Our target is a HicA family addiction module toxin: MTKLPVVSGKDVIKALNRAGFYIHHQKGSHVTLRKKEDVKVRVVVPLHRVIKRGTLRSIIKDAGLSVEEFIELLRG

We start from this antibody Fv, numbered sequentially along each chain: VH: QVQLVQSGAEVKKPGSSVKVSCKASGGSFSKHAMHWVRQAPGQGLEWIGRILTSIDYTNYNQKFKGRATITADKSTSTAYMELSSLRSEDTAVYYCARADYDGDDIDFYWGQGTLVTVSS VL: QIQLTQSPSSLSASVGDRVTITCSASSSINQVYWYQQKPGKAPKAWIYYTSNLASGVPSRFSGSGSGTDYTLTISSLQPEDFATYYCQQRDDLPFTFGGGTKVEIK

Backbone model:
């Protein structure tokens, strides 16, 4: 099974930006992103230095991405 | 394992369009992005764009945005790249390419290439 | 966009020579990817994440670097190593390649 990377909230936001998500707003330490082509798609990313594995898995799922595509978006 | 098989060579007139296909066999088509890269004769490699097949989202090299359209058909495991308003400078071999991430490892696959010749 | 400058553009060397190819980025990047291409063939991935050899790549090849400066080294050049080598960055869109380094066996 594909191994999840250790990443920060800022890393996640950068990867999601490359997949067509944009920052909609920030509330405290959490950033809500939406998909340009379907604003009903919503992903919340905590601005932690290290995102917990379960939280990262949920973010990837909410974005509709495979883990493999997320790793590509993150690392190249 | 994974094979990427591209459509055959094409000869086109300036101003027309070309659509190159790339059929994947083996592996999970819908889990991986598909990239398009071209190489003009005697020249280097140039990235055109990629499609994230899970969400049908495309990143384009701005040089080609407006002329290039990258799509994917999950039911046939086939990616497409269409280039419109062709010029002689678009004469090149067009490649599809895929990187299959597995943890910290990557398996790379390239199609055999499709020569597109644009001549008057 | 990030430009990659490869040096030299071509070289000729003898079997057994140590060969070093450089790739310089116009701004800092985290990783570089290397590809080998022989005439008439698709490129093959050679080195990924700067230093990891792709499957089937002989151990005489190595990669290193950080920031803006990256290298591919062949410790003892073999006849089958003549090819053109390209570096690529995937840190920032659009992805870009270096101009290539053609290695010829003397």
């Amino acid at each position: 099974m594909t191994k999840l990377p250790v990443v920060s909230g800022k890393d996640v936001i950068k990867a999601l930006n490359r997949a067509g998500f944009y920052i909609h707003h920030q509330k405290g330490s959490h950033v809500t992103l939406r998909k340009k082509e379907d604003v009903k798609v919503r992903v919340v990313v905590p601005l932690h230095r290290v995102i917990k594995r379960g939280t990262l898995r949920s973010i990837i799922k909410d974005a509709g991405l495979s883990v493999e595509e997320f790793i590509e978006l993150l690392r190249g | 394992q994974v094979q990427l098989v591209q459509s055959g060579a094409e000869v086109k007139k300036p101003g027309s369009s070309v659509k190159v296909s790339c059929k994947a066999s083996g592996g999970s088509f819908s889990k991986h992005a598909m990239h398009w890269v071209r190489q003009a004769p005697g020249q280097g490699l140039e990235w055109i764009g990629r499609i994230l097949t899970s969400i049908d989202y495309t990143n384009y090299n701005q040089k080609f945005k407006g002329r290039a359209t990258i799509t994917a058909d999950k039911s046939t495991s086939t990616a497409y790249m269409e280039l419109s308003s062709l010029r002689s400078e678009d004469t090149a071999v067009y490649y599809c390419a895929r990187a299959d991430y597995d943890g910290d490892d990557i398996d790379f696959y390239w199609g055999q290439g499709t020569l597109v010749t644009v001549s008057s | 966009q990030i430009q990659l400058t490869q040096s030299p553009s071509s070289l000729s060397a003898s079997v057994g020579d140590r060969v070093t190819i450089t790739c310089s980025a116009s701004s800092s990047i985290n990783q570089v990817y290397w590809y080998q291409q022989k005439p008439g063939k698709a490129p093959k991935a050679w080195i990924y994440y700067t230093s990891n050899l792709a499957s089937g790549v002989p151990s005489r090849f190595s990669g290193s670097g950080s920031g803006t400066d990256y290298t591919l080294t062949i410790s003892s050049l073999q006849p089958e190593d003549f090819a053109t080598y390209y570096c690529q960055q995937r840190d920032d869109l659009p992805f870009t390649f270096g101009g290539g380094t053609k290695v010829e066996i003397k």

Every structure and binding outcome here is a prediction, with no affinity measurement behind it.

## Variant 1

Let's begin with VH Y57M and VL R90T. The tyrosine rests against target A19, G20 and E37, while the arginine lies against target G76 and hydrogen-bonds to its backbone.

The pair ranks lower than the start, which remains our baseline. Methionine contacts target R18 and A19, and threonine shifts the hydrogen bond to R75's backbone. VH N59 also loses its bond to target R18. Either mutation could be responsible.

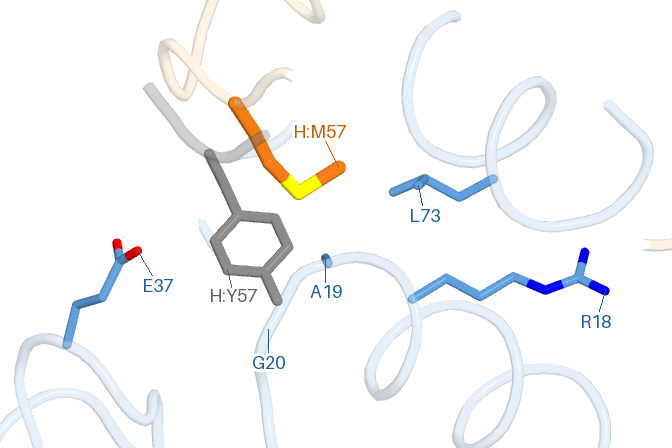
VH Y57M is shown with the old side chain gray, the new one orange, and target R18, A19, G20 and E37 blue. In every panel, a dashed line is a polar contact in that particular model; the text counts only contacts that most of the models share.

## Variant 2

Next come VH D107K and VL D91S. The first aspartate has no stable target contact; the second bonds to target R18 through its own backbone.

This is predicted to strengthen binding, so both mutations enter the baseline. Serine keeps the backbone bond, lysine finds no lasting partner, and hydrophobic contacts shift a little. That explains little, though the change in charge might matter.

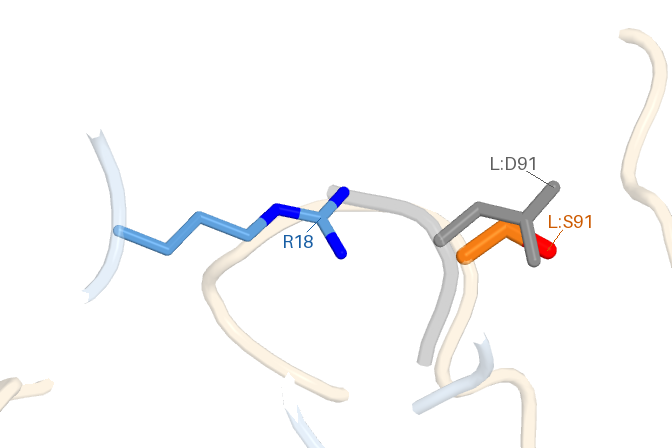
VL D91S appears beside target R18.

## Variant 3

Now we combine VH K31S with the reversion VL S91D. The lysine lies against target S66 and bonds to it through its backbone, as the VL serine does to target R18.

The variant ranks far lower, and no reliable bound structure emerges. Perhaps serine is too short to replace lysine's packing, but this pair cannot separate the two mutations.

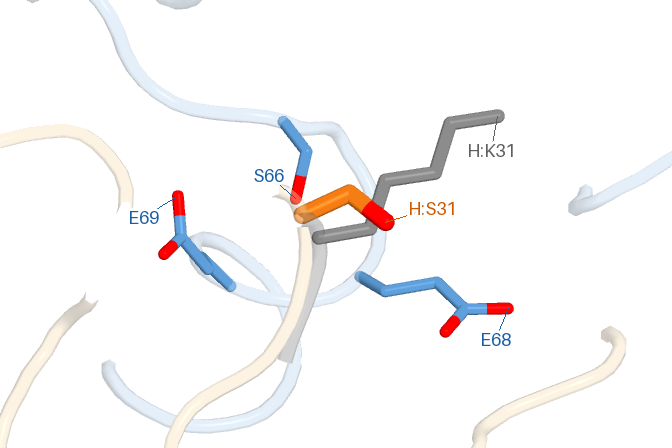
Here is VH K31S with target S66, E68 and E69.

## Variant 4

What about VH R50K alone? The arginine forms a salt bridge with E72, on a target helix.

The swap is expected to hurt. Lysine only grazes target E72 and L73, and the bridge is gone. Since both side chains are positive, the site probably needs arginine's reach and its broad hydrogen-bonding head.

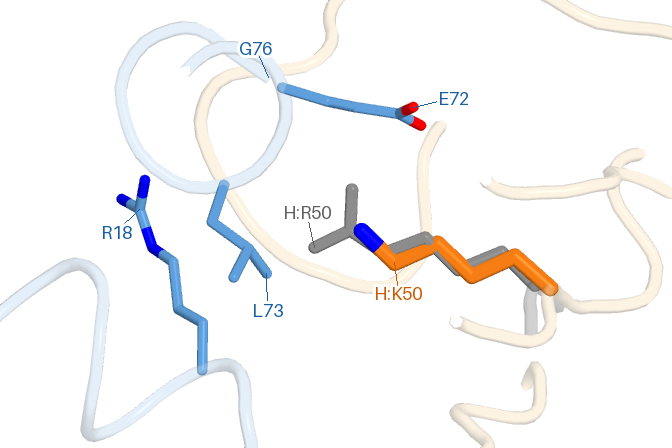
VH R50K is drawn with target R18, E72, L73 and G76.

## Variant 5

Here VH K31S is paired with VH D102Y. The lysine contacts target S66, and the aspartate hydrogen-bonds to target T2.

Binding is predicted to weaken sharply, leaving no dependable structure to inspect. Suspicion falls on VH K31S, shared with variant 3, although the bulky tyrosine may contribute.

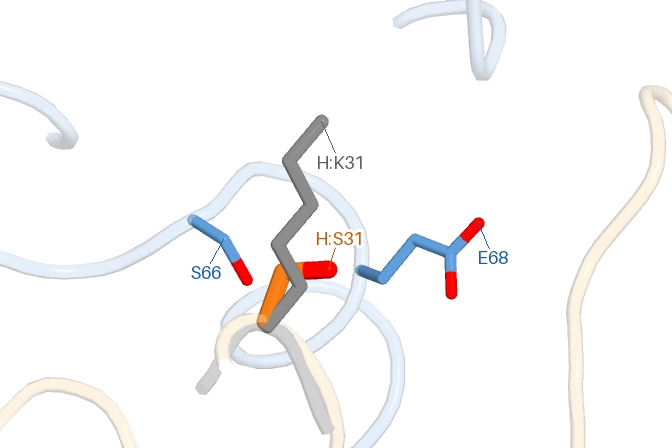
This view shows VH K31S with target S66 and E68.

## Variant 6

Take VH Y57F with VL R90G. In the baseline, the tyrosine covers target A19 and G20, and the arginine holds target G76.

Together they rank lower. Phenylalanine preserves the ring contacts and reaches target E37, whereas glycine merely brushes R75 and G76. VL Q31 and Y33 gain bonds to that stretch of target backbone, apparently without compensating. The missing arginine looks the likelier cause.

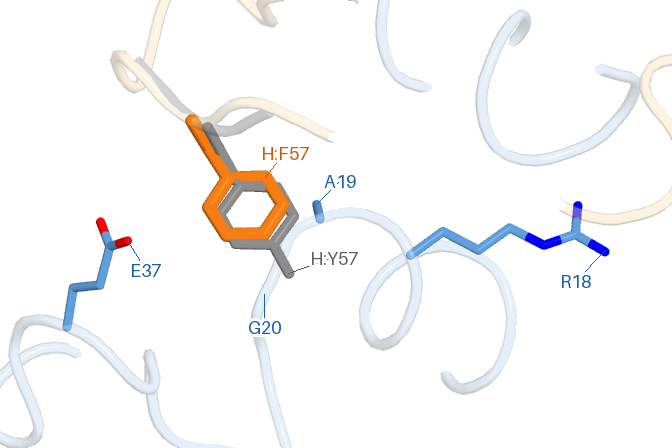
VH Y57F appears with target R18, A19, G20 and E37.

## Variant 7

Consider VH R50N and VH G103Y. The arginine bridges to target E72; the glycine lightly touches target T2, K3, I71 and R75.

These mutations are expected to hurt badly, and the complex cannot be modelled with confidence. Asparagine is short and neutral, so it cannot supply the salt bridge, and tyrosine may crowd the glycine's site.

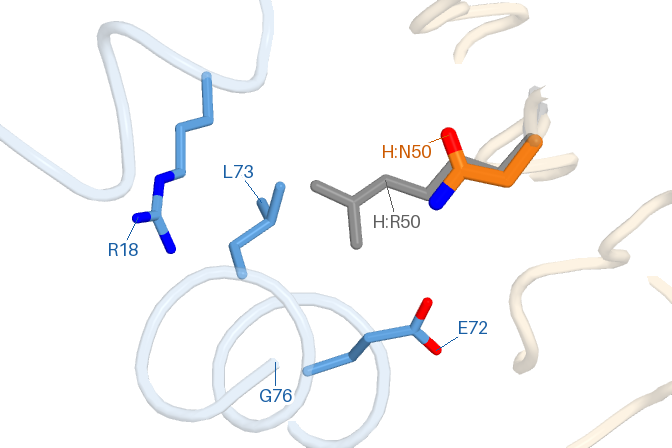
VH R50N is overlaid on the baseline pose, with target R18, E72, L73 and G76.

## Variant 8

Within CDR-H3, we try VH Y101Q and VH G103A. The tyrosine sits against target I71 and E72 and bonds to G76's backbone, while the glycine skims target T2, K3, I71 and R75.

The ranking drops steeply, with no trustworthy binding geometry. Glutamine plausibly cannot replace a flat ring against the helix, though the added methyl may also disturb the loop.

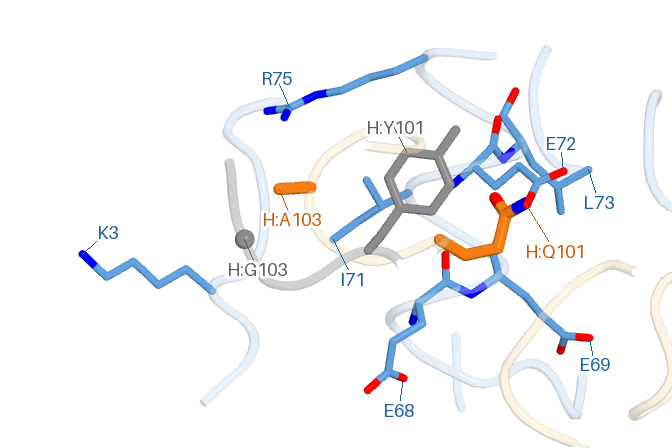
VH Y101Q and G103A are overlaid on the baseline pose, with target residues including K3, I71, E72 and R75.

## Variant 9

Now for VH S54T with VL Y49A. The serine bonds to target E69 through both backbone and side chain, and the tyrosine leans on target R75.

The pair is predicted to weaken binding greatly. Threonine retains both bonds and adds contact with target L65, but alanine loses R75. That points toward the missing ring, without clearing the threonine.

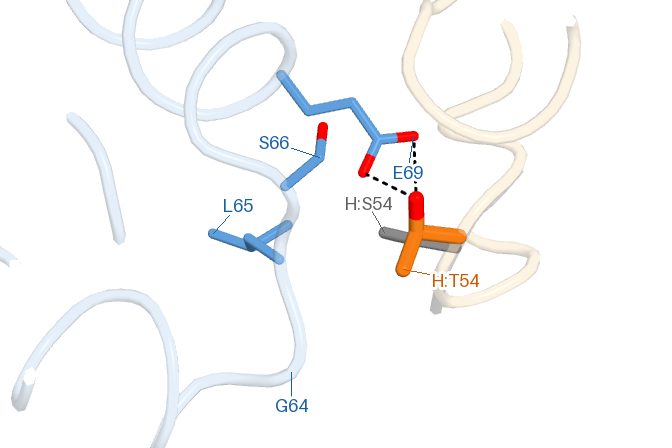
VH S54T is shown with target G64, L65, S66 and E69.

## Variant 10

Our next mutations are VH A99P and VH I106V. The alanine scarcely reaches target E72, and the isoleucine has no consistent target contact.

This variant ranks higher and becomes the baseline. Neither new residue touches more of the target, yet VH K31 gains contact with target E68, and VH T53 adds a bond to target E69. The effect may be indirect, perhaps through a better-shaped CDR-H3.

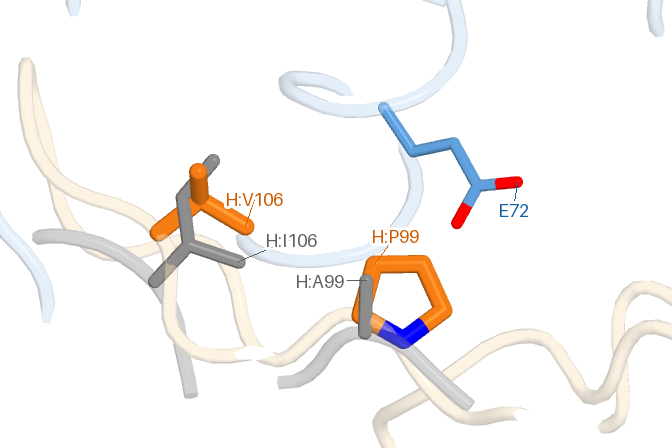
VH A99P and I106V appear with target E72.

## Variant 11

Let's take VL S91D by itself. The serine's backbone bonds to target R18.

Predicted binding is essentially unchanged, and we keep serine. Aspartate makes the same bond, which needs no particular side chain. Although the baseline has moved, this suggests that VH D107K drove the gain in variant 2 and VH K31S the loss in variant 3.

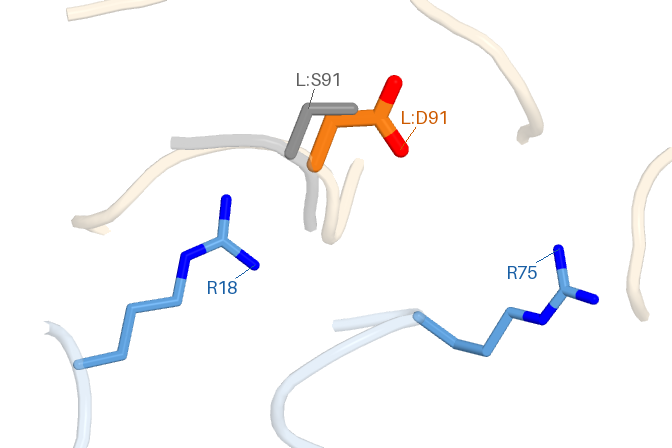
Here is VL S91D with target R18 and R75.

## Variant 12

In CDR-H1, we combine VH K31T and VH H35Q. The lysine contacts target S66 and E68, and the histidine hydrogen-bonds to target E72.

The result ranks far lower. Glutamine keeps the E72 bond, but threonine loses S66 and hardly meets E68. Despite some new contacts elsewhere, CDR-H2 loses its bonds to target G64 and R18. Again, replacing the long lysine looks costly, though it is not isolated here.

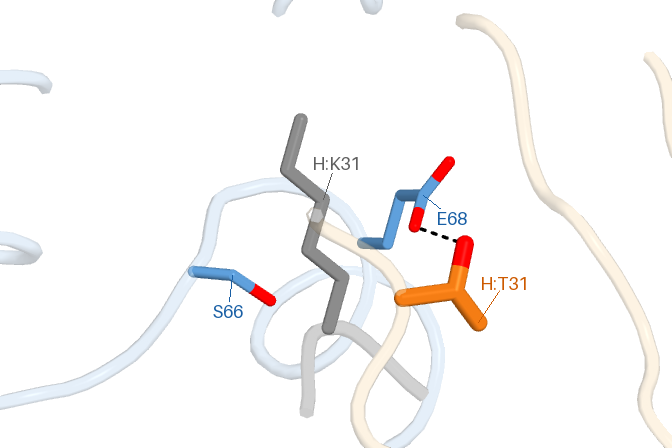
VH K31T is drawn beside target S66 and E68.

## Variant 13

Moving to CDR-H2, we make VH L52F and VH S54E. The leucine nestles among target A19, E69 and L73, and the serine bonds to target E69 and G64's backbone.

Predicted binding weakens severely, and no convincing complex forms in the model. Phenylalanine may be too large, and glutamate would probably put a negative charge beside E69.

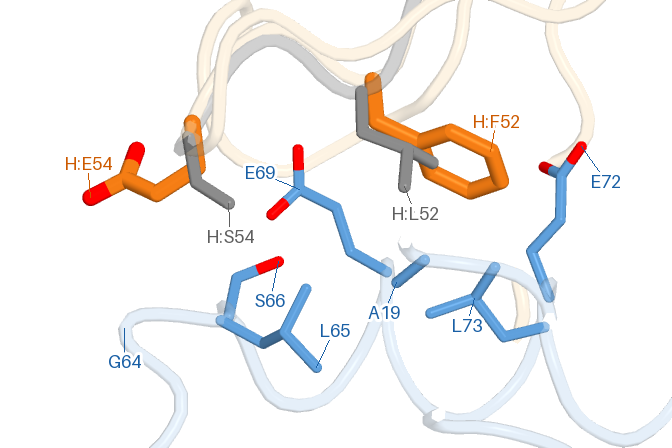
VH L52F and S54E appear with target residues including A19, G64, E69 and L73.

## Variant 14

VL N30K changes an asparagine that has no regular partner on the target.

The ranking barely moves, so the baseline stands. Lysine bonds to the backbone of target L74, and VL Q31 to that of R75. Such bonds may only repay the cost of displacing water and ordering a flexible side chain.

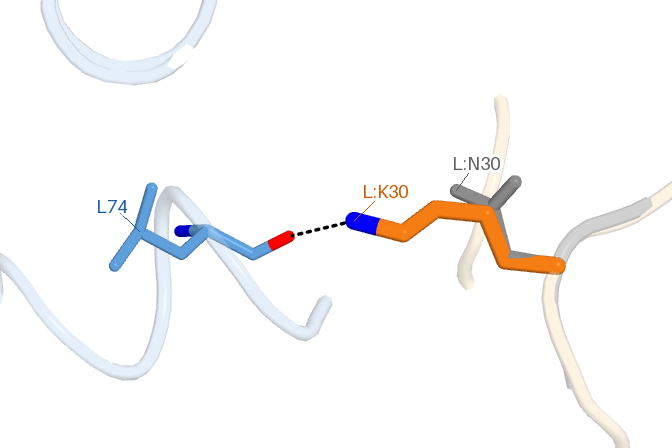
VL N30K is shown beside target L74.

## Variant 15

Now consider VH D102H. The aspartate touches target T2 and hydrogen-bonds to K3's backbone.

This mutation is expected to help, and it joins the baseline. Histidine only brushes T2, while VL Q31 gains a bond to target R75's backbone. That bond also appeared in variant 14 without benefit, so the contacts leave this gain unexplained.

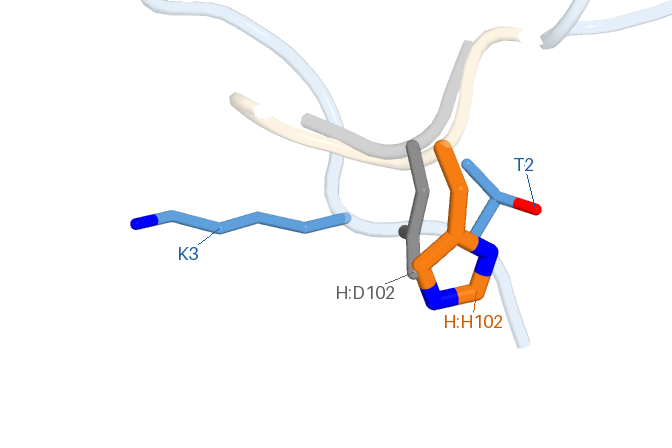
VH D102H appears with target T2 and K3.

## Variant 16

VH D104E lengthens an acidic side chain that forms salt bridges with target K3 and R75.

It ranks about level, and we retain aspartate. Glutamate holds neither bridge, which suggests that they contribute little, perhaps because water competes for these charges.

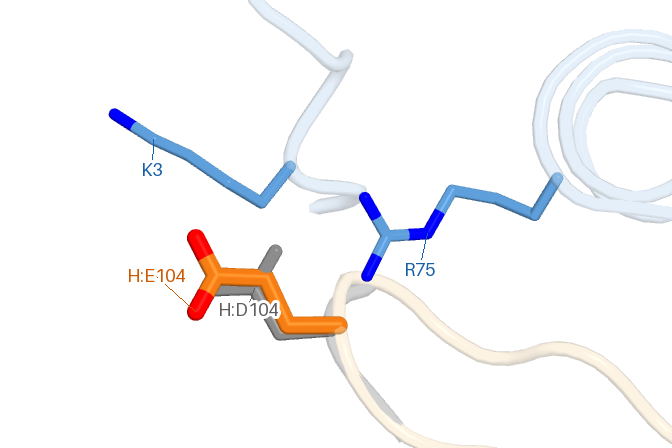
Here is VH D104E with target K3 and R75.

## Variant 17

We turn to VH N59W and VH G103T. The asparagine bonds to target R18's backbone, and the glycine grazes target T2, K3 and I71.

No clear change is predicted, and neither mutation is kept. Tryptophan makes no lasting contact, while threonine meets target K3 and bonds to its backbone. VL R90 gains a bridge to target E72, but polar contacts to E69, R75 and R18 are lost elsewhere. Gains and losses may cancel.

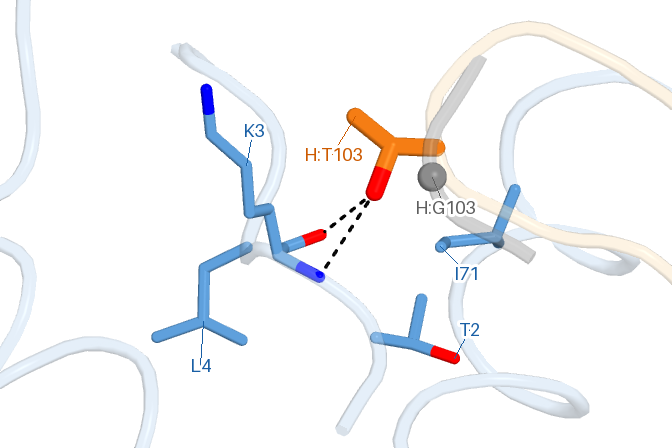
VH G103T is drawn with target T2, K3, L4 and I71.

## What this target wants

The best design overall is variant 15, carrying VH A99P, D102H, I106V and D107K with VL D91S. It ranks far higher than the start, and its interface is confidently modelled.

Here is its sequence: VH: QVQLVQSGAEVKKPGSSVKVSCKASGGSFSKHAMHWVRQAPGQGLEWIGRILTSIDYTNYNQKFKGRATITADKSTSTAYMELSSLRSEDTAVYYCARPDYHGDDVKFYWGQGTLVTVSS VL: QIQLTQSPSSLSASVGDRVTITCSASSSINQVYWYQQKPGKAPKAWIYYTSNLASGVPSRFSGSGSGTDYTLTISSLQPEDFATYYCQQRSDLPFTFGGGTKVEIK

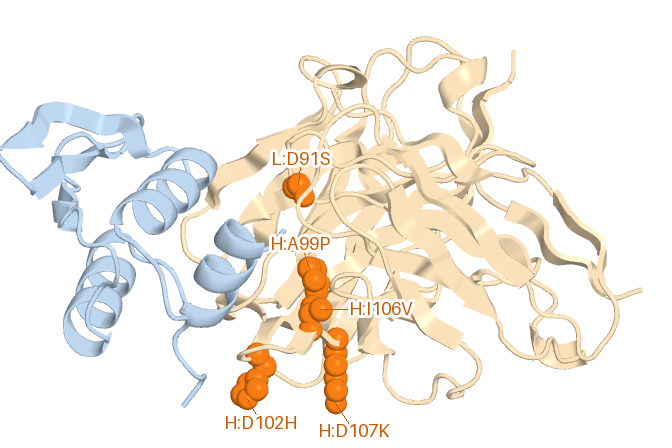
The final complex shows the target in pale blue and the binder in pale orange, with side chains that differ from the start as orange spheres.

The predictions favor preserving the grip on the target's acidic helix. That means arginine at VH 50 and a hydrogen-bonding residue at VH 35 for target E72, small hydroxyl residues at VH 53 and 54 for target E69, and a long lysine at VH 31 beside target S66 and E68.

Around that core, they favor leucine at VH 52, aromatic rings at VH 57, VH 101 and VL 49, and arginine at VL 90 against target G76. Apart from VH 50, these preferences rest on paired mutations or modelled contacts alone.

The predicted gains come from positions with little or no side-chain contact in the final model, mostly in CDR-H3, while extra polar contacts at the edge bring no assured benefit. What the predictions disfavor is shortening the long basic residues, removing the aromatic rings, or bringing bulk and negative charge in beside target E69.